The surface that the binder covered ran along the N-terminal helices of a bacterial HTH cro/C1-type domain-containing protein and reached a loop further down the chain. It mixed aromatic and aliphatic side chains with charged ones. The binder was an 82-residue minibinder, varied by one replacement at a time.

Target sequence: MSSYQAYKKNVLKDPEIKAEYEALEPEFDIIQALIDARLQQHLTQKELSGRTGITQADISRIENGTRNPSLNMIKKLAKALNMQLKLEFIPVSAKNKN

Starting binder sequence: GKLRAIYLYERARRLFEANPSEEINYKIAILILYDAIEILAELLTPEGAAGLSDDEIEAVRDQLRLSKEEVETYKRRWAAAQ

A model of the two together, with the target as the first chain:
């Protein structure tokens, strides 16, 4: 498509597509937060594996996006990184739509 | 950056491959591949490439090529499934 912006504008008119597209941001945000916290504490993936009991291979797959972490895995990672896990559900219907 | 673009590329692949004939999956997969392409193209501008090594620039070029090829692959597969 010669007009990426035209495609994006058109498909995001569908509220189901828009909701699914916007839901991707939390997935990336979780991964980025895990990487940042691990690096801030100067931990390798192997050292984090030792603290969590999650295999180094699974931590690597989570961090490169090839495995979806379970809620239980996220909880273990947050605890091992001395991080508090907080979740918010923000209404998408608050915006005016036609 | 490059990490977000790689994530978007892999997520598009998982989404499309889960149900290749599902229109919503196809549309979202193309959309997020375009996002990845935009990020990667920006990294190849003079401003975006400042501070990147030659190896990092080559990796960005490779990922951009892969992302563009994947869009065309999904378009062909979607057209064939109709």
């Amino acid at each position: 498509m010669s007009s990426y912006q035209a495609y994006k504008k058109n498909v995001l008119k569908d509220p189901e597509i828009k909701a699914e597209y916007e839901a991707l941001e939390p997935e990336f945000d979780i991964i980025q937060a895990l990487i940042d916290a691990r690096l801030q504490q100067h931990l390798t993936q192997k050292e984090l594996s030792g603290r969590t009991g999650i295999t180094q291979a699974d931590i690597s797959r989570i961090e490169n996006g090839t495995r979806n972490p379970s809620l239980n895995m996220i909880k273990k990672l947050a605890k091992a990184l001395n991080m508090q896990l907080k979740l918010e559900f923000i209404p998408v219907s608050a915006k005016n739509k036609n | 950056g490059k990490l977000r673009a790689i994530y978007l590329y892999e997520r598009a692949r998982r989404l499309f491959e889960a149900n290749p004939s599902e229109e919503i999956n196809y549309k979202i997969a193309i959309l997020i591949l375009y996002d990845a392409i935009e990020i990667l193209a920006e990294l190849l501008t003079p401003e975006g490439a400042a501070g990147l090594s030659d190896d990092e620039i080559e990796a960005v070029r490779d990922q951009l090529r892969l992302s563009k090829e994947e869009v065309e692959t999904y378009k062909r597969r979607w057209a064939a499934a109709q």

All structures and binding effects here were computed, and experiments might tell a different story. In the starting design, which served as the first running best, binder helix 1 lay over target Glu27, Phe28, Ile31 and Ile35, while helix 2 covered the target from Tyr4 to Leu24.

The first step was Tyr34Leu, in binder helix 2, where the tyrosine rested against target Tyr4 and Tyr7. Predicted affinity was essentially unchanged, and the tyrosine stayed. Leucine kept both partners and reached target Lys8, so a sizeable aliphatic group could apparently stand in for the ring.

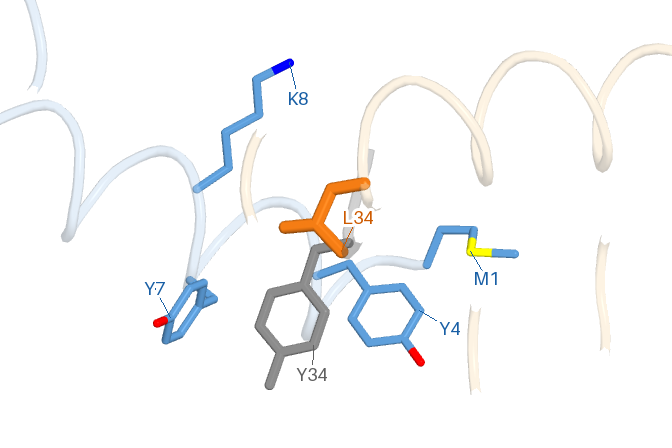
Binder Tyr34Leu near target Tyr4, Tyr7 and Lys8, with the old side chain gray, the new one orange and target residues blue. These views use one predicted model apiece and draw its polar contacts as dashes; some don't hold up in repeat predictions, and the text doesn't count them.

Asp35Asn removed the charge from a helix 2 residue that hydrogen-bonded to target Tyr4 and Tyr21 and formed a salt bridge with target Lys8. It was predicted to weaken binding greatly and was dropped. The variant could not be placed reliably on the target. Since asparagine has nearly the same shape, the carboxylate was probably what mattered.

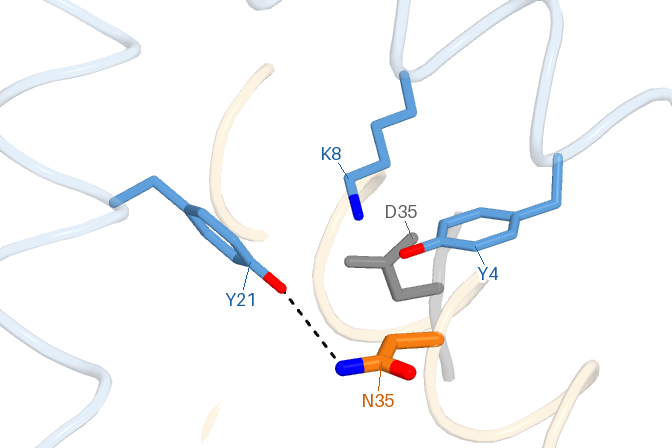
Binder Asp35Asn with target Tyr4, Lys8 and Tyr21.

In helix 1, Tyr7Ile replaced a binder side chain that hydrogen-bonded to target Glu27 and also lay against target Phe28, Ile31 and Gly65. The variant ranked lower and was set aside. No dependable complex emerged, but a short, branched side chain presumably could supply neither the ring's reach nor its hydroxyl.

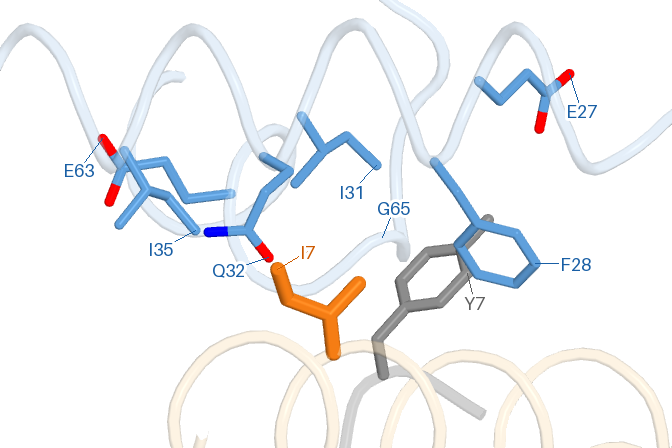
Binder Tyr7Ile among target Glu27, Phe28, Ile31 and Gly65.

Ile30Val trimmed a carbon from a helix 2 residue that touched target Tyr7. The ranking held level, so isoleucine remained. Valine still met the same ring, suggesting that the extra carbon contributed little.

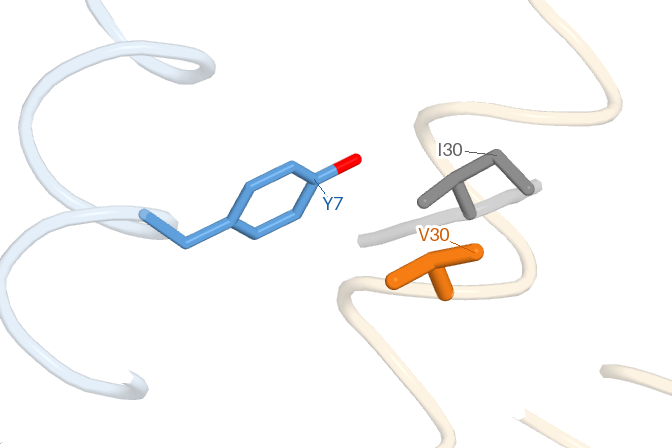
Binder Ile30Val beside target Tyr7.

Further along helix 2, Ala41Glu changed a residue with no steady hold on the target. This was a far better predicted binder and became the running best. The glutamate only grazed target Tyr4, although binder Leu8 and Arg11 now met target Phe28, and binder Glu10 met target Asn64. A longer-range electrostatic effect was possible, but the local contacts did not explain so large a gain.

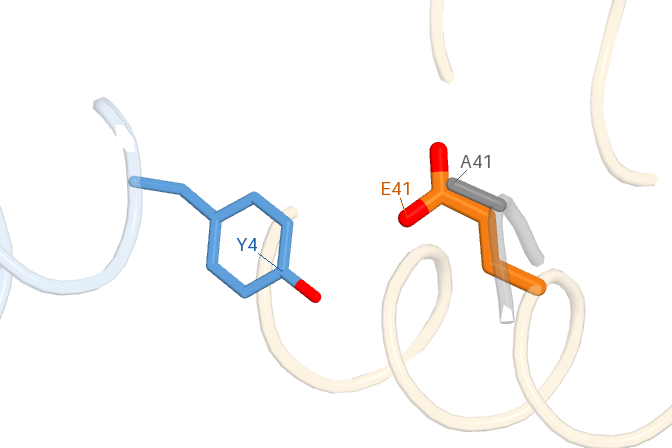
Binder Ala41Glu near target Tyr4.

Ile28Thr altered the helix 2 residue lying against target Ile17 and Glu20. Predicted affinity was much lower, and the replacement was discarded. The modelled binding position became uncertain. Threonine is smaller and more polar, and likely made a poor cover for the nonpolar surface around target Ile17.

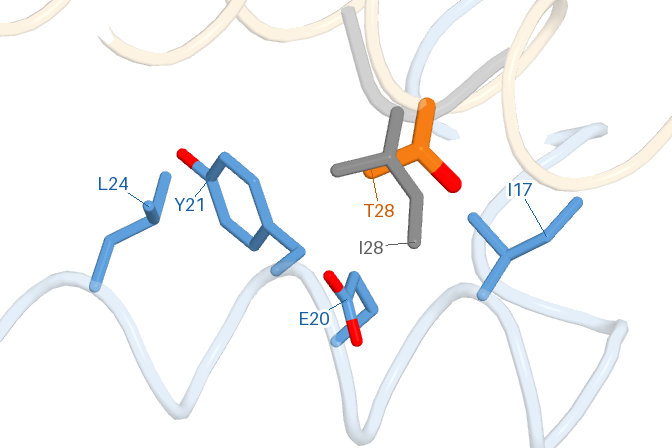
Binder Ile28Thr with target Ile17, Glu20, Tyr21 and Leu24.

Glu41Leu exchanged the binder glutamate that skimmed target Tyr4 for a hydrophobic residue. It ranked far below the running best, which kept its glutamate. Leucine found no lasting partner, and binder Leu8 lost target Phe28. With both alanine and leucine well behind glutamate, charge or polarity seemed more important here than bulk.

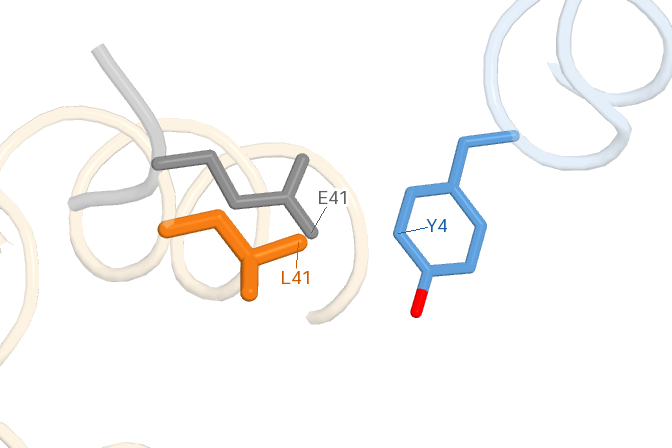
Binder Glu41Leu near target Tyr4.

Tyr7Ser shortened the binder tyrosine, which by now touched target Asn64 along with its earlier partners. The replacement was expected to reduce affinity and was not kept. Serine reached only target Phe28 and made no hydrogen bond to target Glu27. Together with the isoleucine result, this suggested a need for a long ring that both covers the surface and positions a hydroxyl.

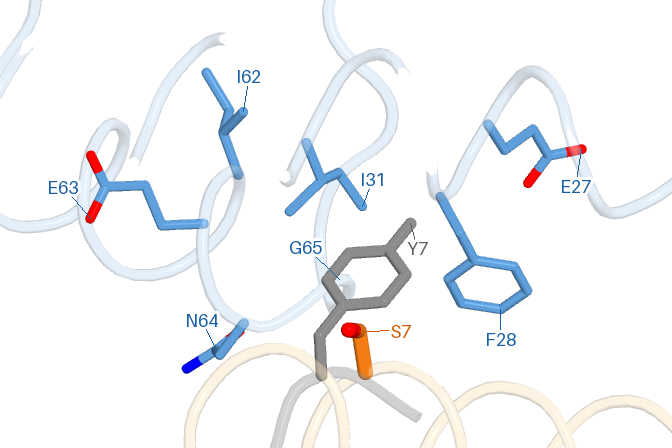
Binder Tyr7Ser among target Glu27, Phe28, Ile31, Asn64 and Gly65.

Leu31Ile moved the branch point of a helix 2 side chain nestled among target Lys8, Leu12 and Tyr21. Predicted binding stayed about the same, and leucine was retained. Isoleucine held those partners and added target Tyr7 and Val11, while binder Lys27 lost its backbone hydrogen bond to target Tyr7. The changes may have offset each other.

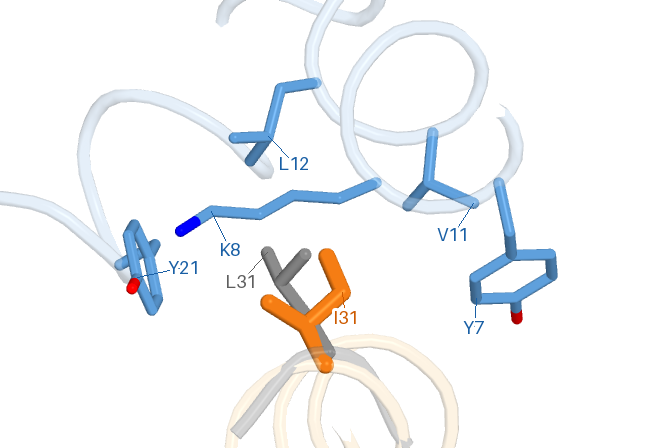
Binder Leu31Ile with target Tyr7, Lys8, Val11, Leu12 and Tyr21.

Next door, Ile32Leu made the opposite swap at a binder position touching target Tyr21 and Leu24. The two designs ranked alike, leaving the running best in place. Leucine extended to target Phe28 without evident benefit, so either isomer appeared to suit this hydrophobic patch.

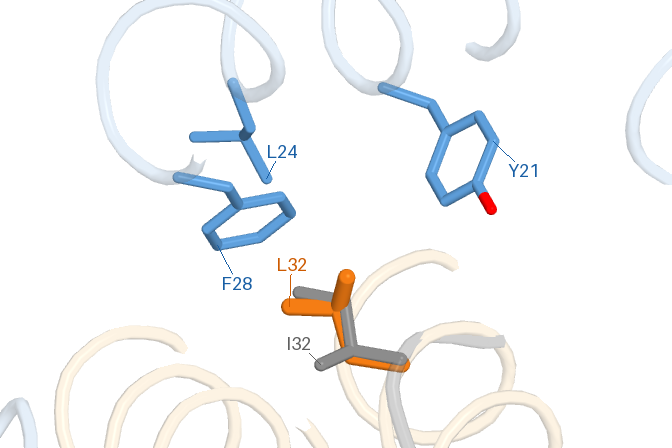
Binder Ile32Leu with target Tyr21, Leu24 and Phe28.

Leu8Phe enlarged a helix 1 residue that leaned on target Phe28. The result was a poorer predicted binder and went no further. The new ring made no persistent target contact, and binder Glu10 lost target Asn64. Phenylalanine perhaps could not fit where the smaller leucine had.

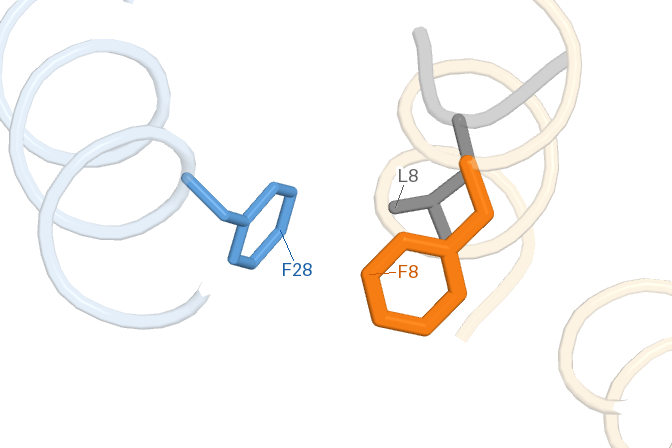
Binder Leu8Phe beside target Phe28.

In helix 2, Glu38Thr replaced a residue that touched target Tyr4 and hydrogen-bonded to target Gln5. No real change in affinity was predicted, and glutamate stayed. Threonine merely brushed target Tyr4, while binder Arg4 gained a salt bridge to target Glu25. Either the lost contacts were worth little or shifts elsewhere made up for them.

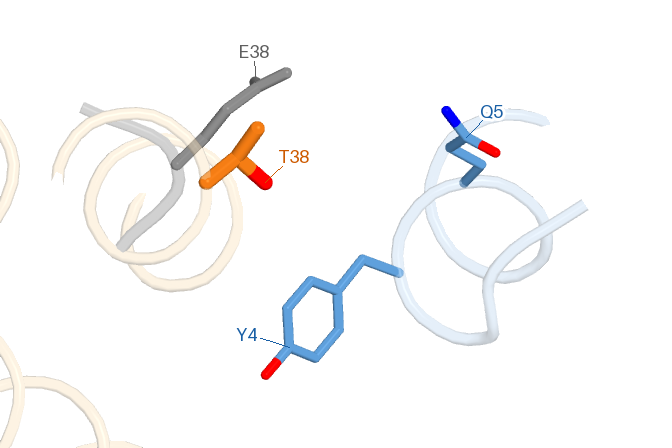
Binder Glu38Thr with target Tyr4 and Gln5.

Tyr34His put a smaller, more polar ring at the binder position spanning target Tyr4 and Tyr7. It was expected to reduce affinity sharply and was rejected. Histidine retained only target Tyr4, and several helix 1 contacts disappeared. Given that leucine had been tolerated in the starting design, hydrophobic coverage of both target rings probably counted for more than aromaticity.

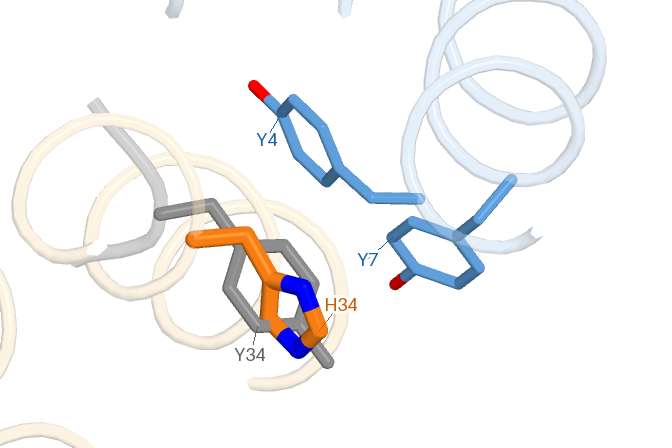
Binder Tyr34His with target Tyr4 and Tyr7.

Arg11Trp replaced a helix 1 arginine that formed a salt bridge with target Glu27 and lay against target Phe28. The variant ranked much lower, so arginine remained. Tryptophan touched target Leu24, Glu27 and Phe28, but binder Glu10 lost target Asn64 and Gly65. The added bulk apparently could not repay the loss of the charge pair.

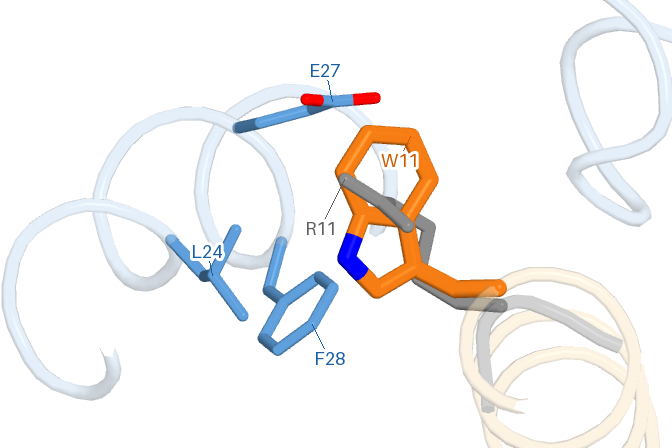
Binder Arg11Trp with target Leu24, Glu27 and Phe28.

Glu10Asn placed a shorter, neutral residue in helix 1, where glutamate rested on target Asn64, Gly65 and Thr66. This step was predicted to strengthen binding, and it joined Ala41Glu in the running best. Asparagine kept the contacts with target Gly65 and Thr66 and hydrogen-bonded to the backbone of target Asn64. An amide can donate a hydrogen bond where a carboxylate cannot, which plausibly explained the gain.

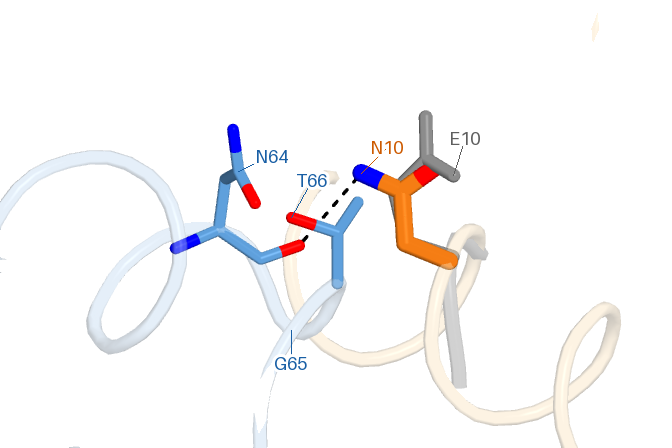
Binder Glu10Asn with target Asn64, Gly65 and Thr66.

Near the start of helix 1, Leu3Gln made a residue touching target Ile35 polar. Predicted affinity was comparable, and leucine stayed. Glutamine kept that contact and hydrogen-bonded to the backbone of target Glu63, while binder Arg14 lost its hydrogen bond to target Asn68, possibly an even trade.

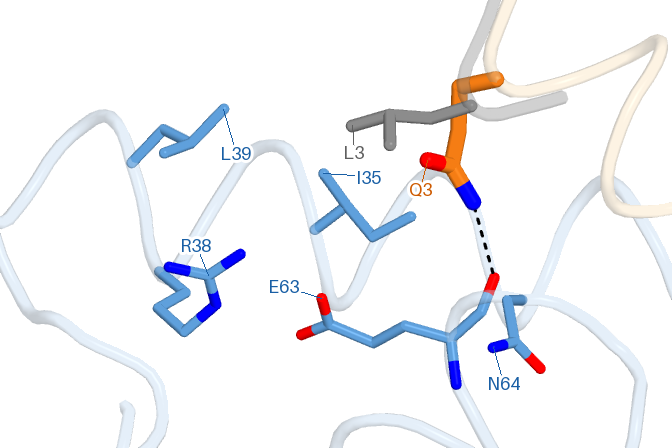
Binder Leu3Gln with target Ile35, Leu39 and Glu63.

Arg4Phe introduced a ring at a helix 1 position that hydrogen-bonded to target Gln32. Predicted affinity was higher, making this the new running best. Phenylalanine settled against target Phe28, Ile31 and Gln32, and binder Leu3 now reached target Leu39. This largely nonpolar patch likely suited an aromatic ring better than a flexible, charged side chain.

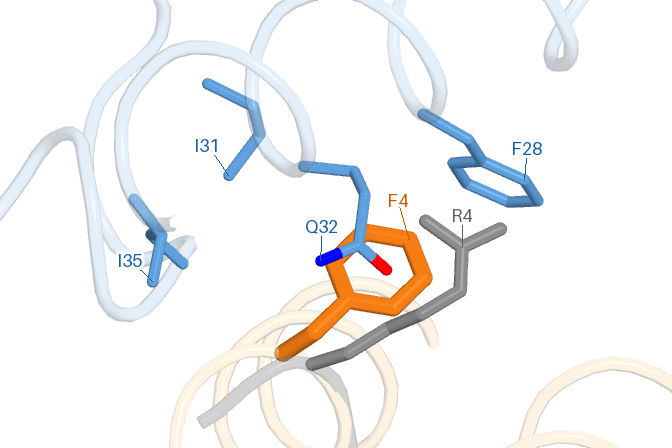
Binder Arg4Phe with target Phe28, Ile31, Gln32 and Ile35.

The best design overall combined Arg4Phe, Glu10Asn and Ala41Glu. It ranked far above the start, and its interface was predicted with confidence.

Final binder sequence: GKLFAIYLYNRARRLFEANPSEEINYKIAILILYDAIEILEELLTPEGAAGLSDDEIEAVRDQLRLSKEEVETYKRRWAAAQ

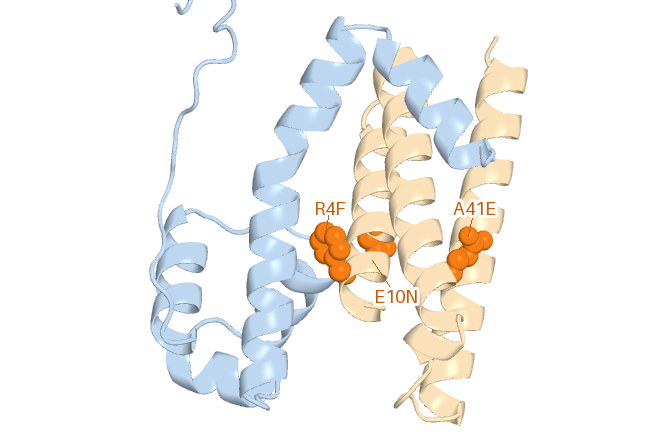
The final complex, with the target pale blue, the binder pale orange and the side chains that differ from the start as orange spheres.

Against this target, the predictions favored hydrophobic coverage with a few well-placed polar groups. On binder helix 1, that meant Phe4, Tyr7 and Leu8 around target Phe28, the Tyr7 hydroxyl and Arg11 charge directed at target Glu27, and an amide at position 10 for the backbone of target Asn64. On binder helix 2, it meant isoleucine at 28, aliphatic residues at 30, 31 and 32, tyrosine or leucine at 34, and acidic residues at 35 and 41, though the role of the latter stayed unexplained. Binder positions 3 and 38 accepted the alternatives tried. The predictions argued against shrinking binder Tyr7, removing the charges at 11, 35 or 41, putting phenylalanine at 8, or using smaller, more polar residues at 28 and 34.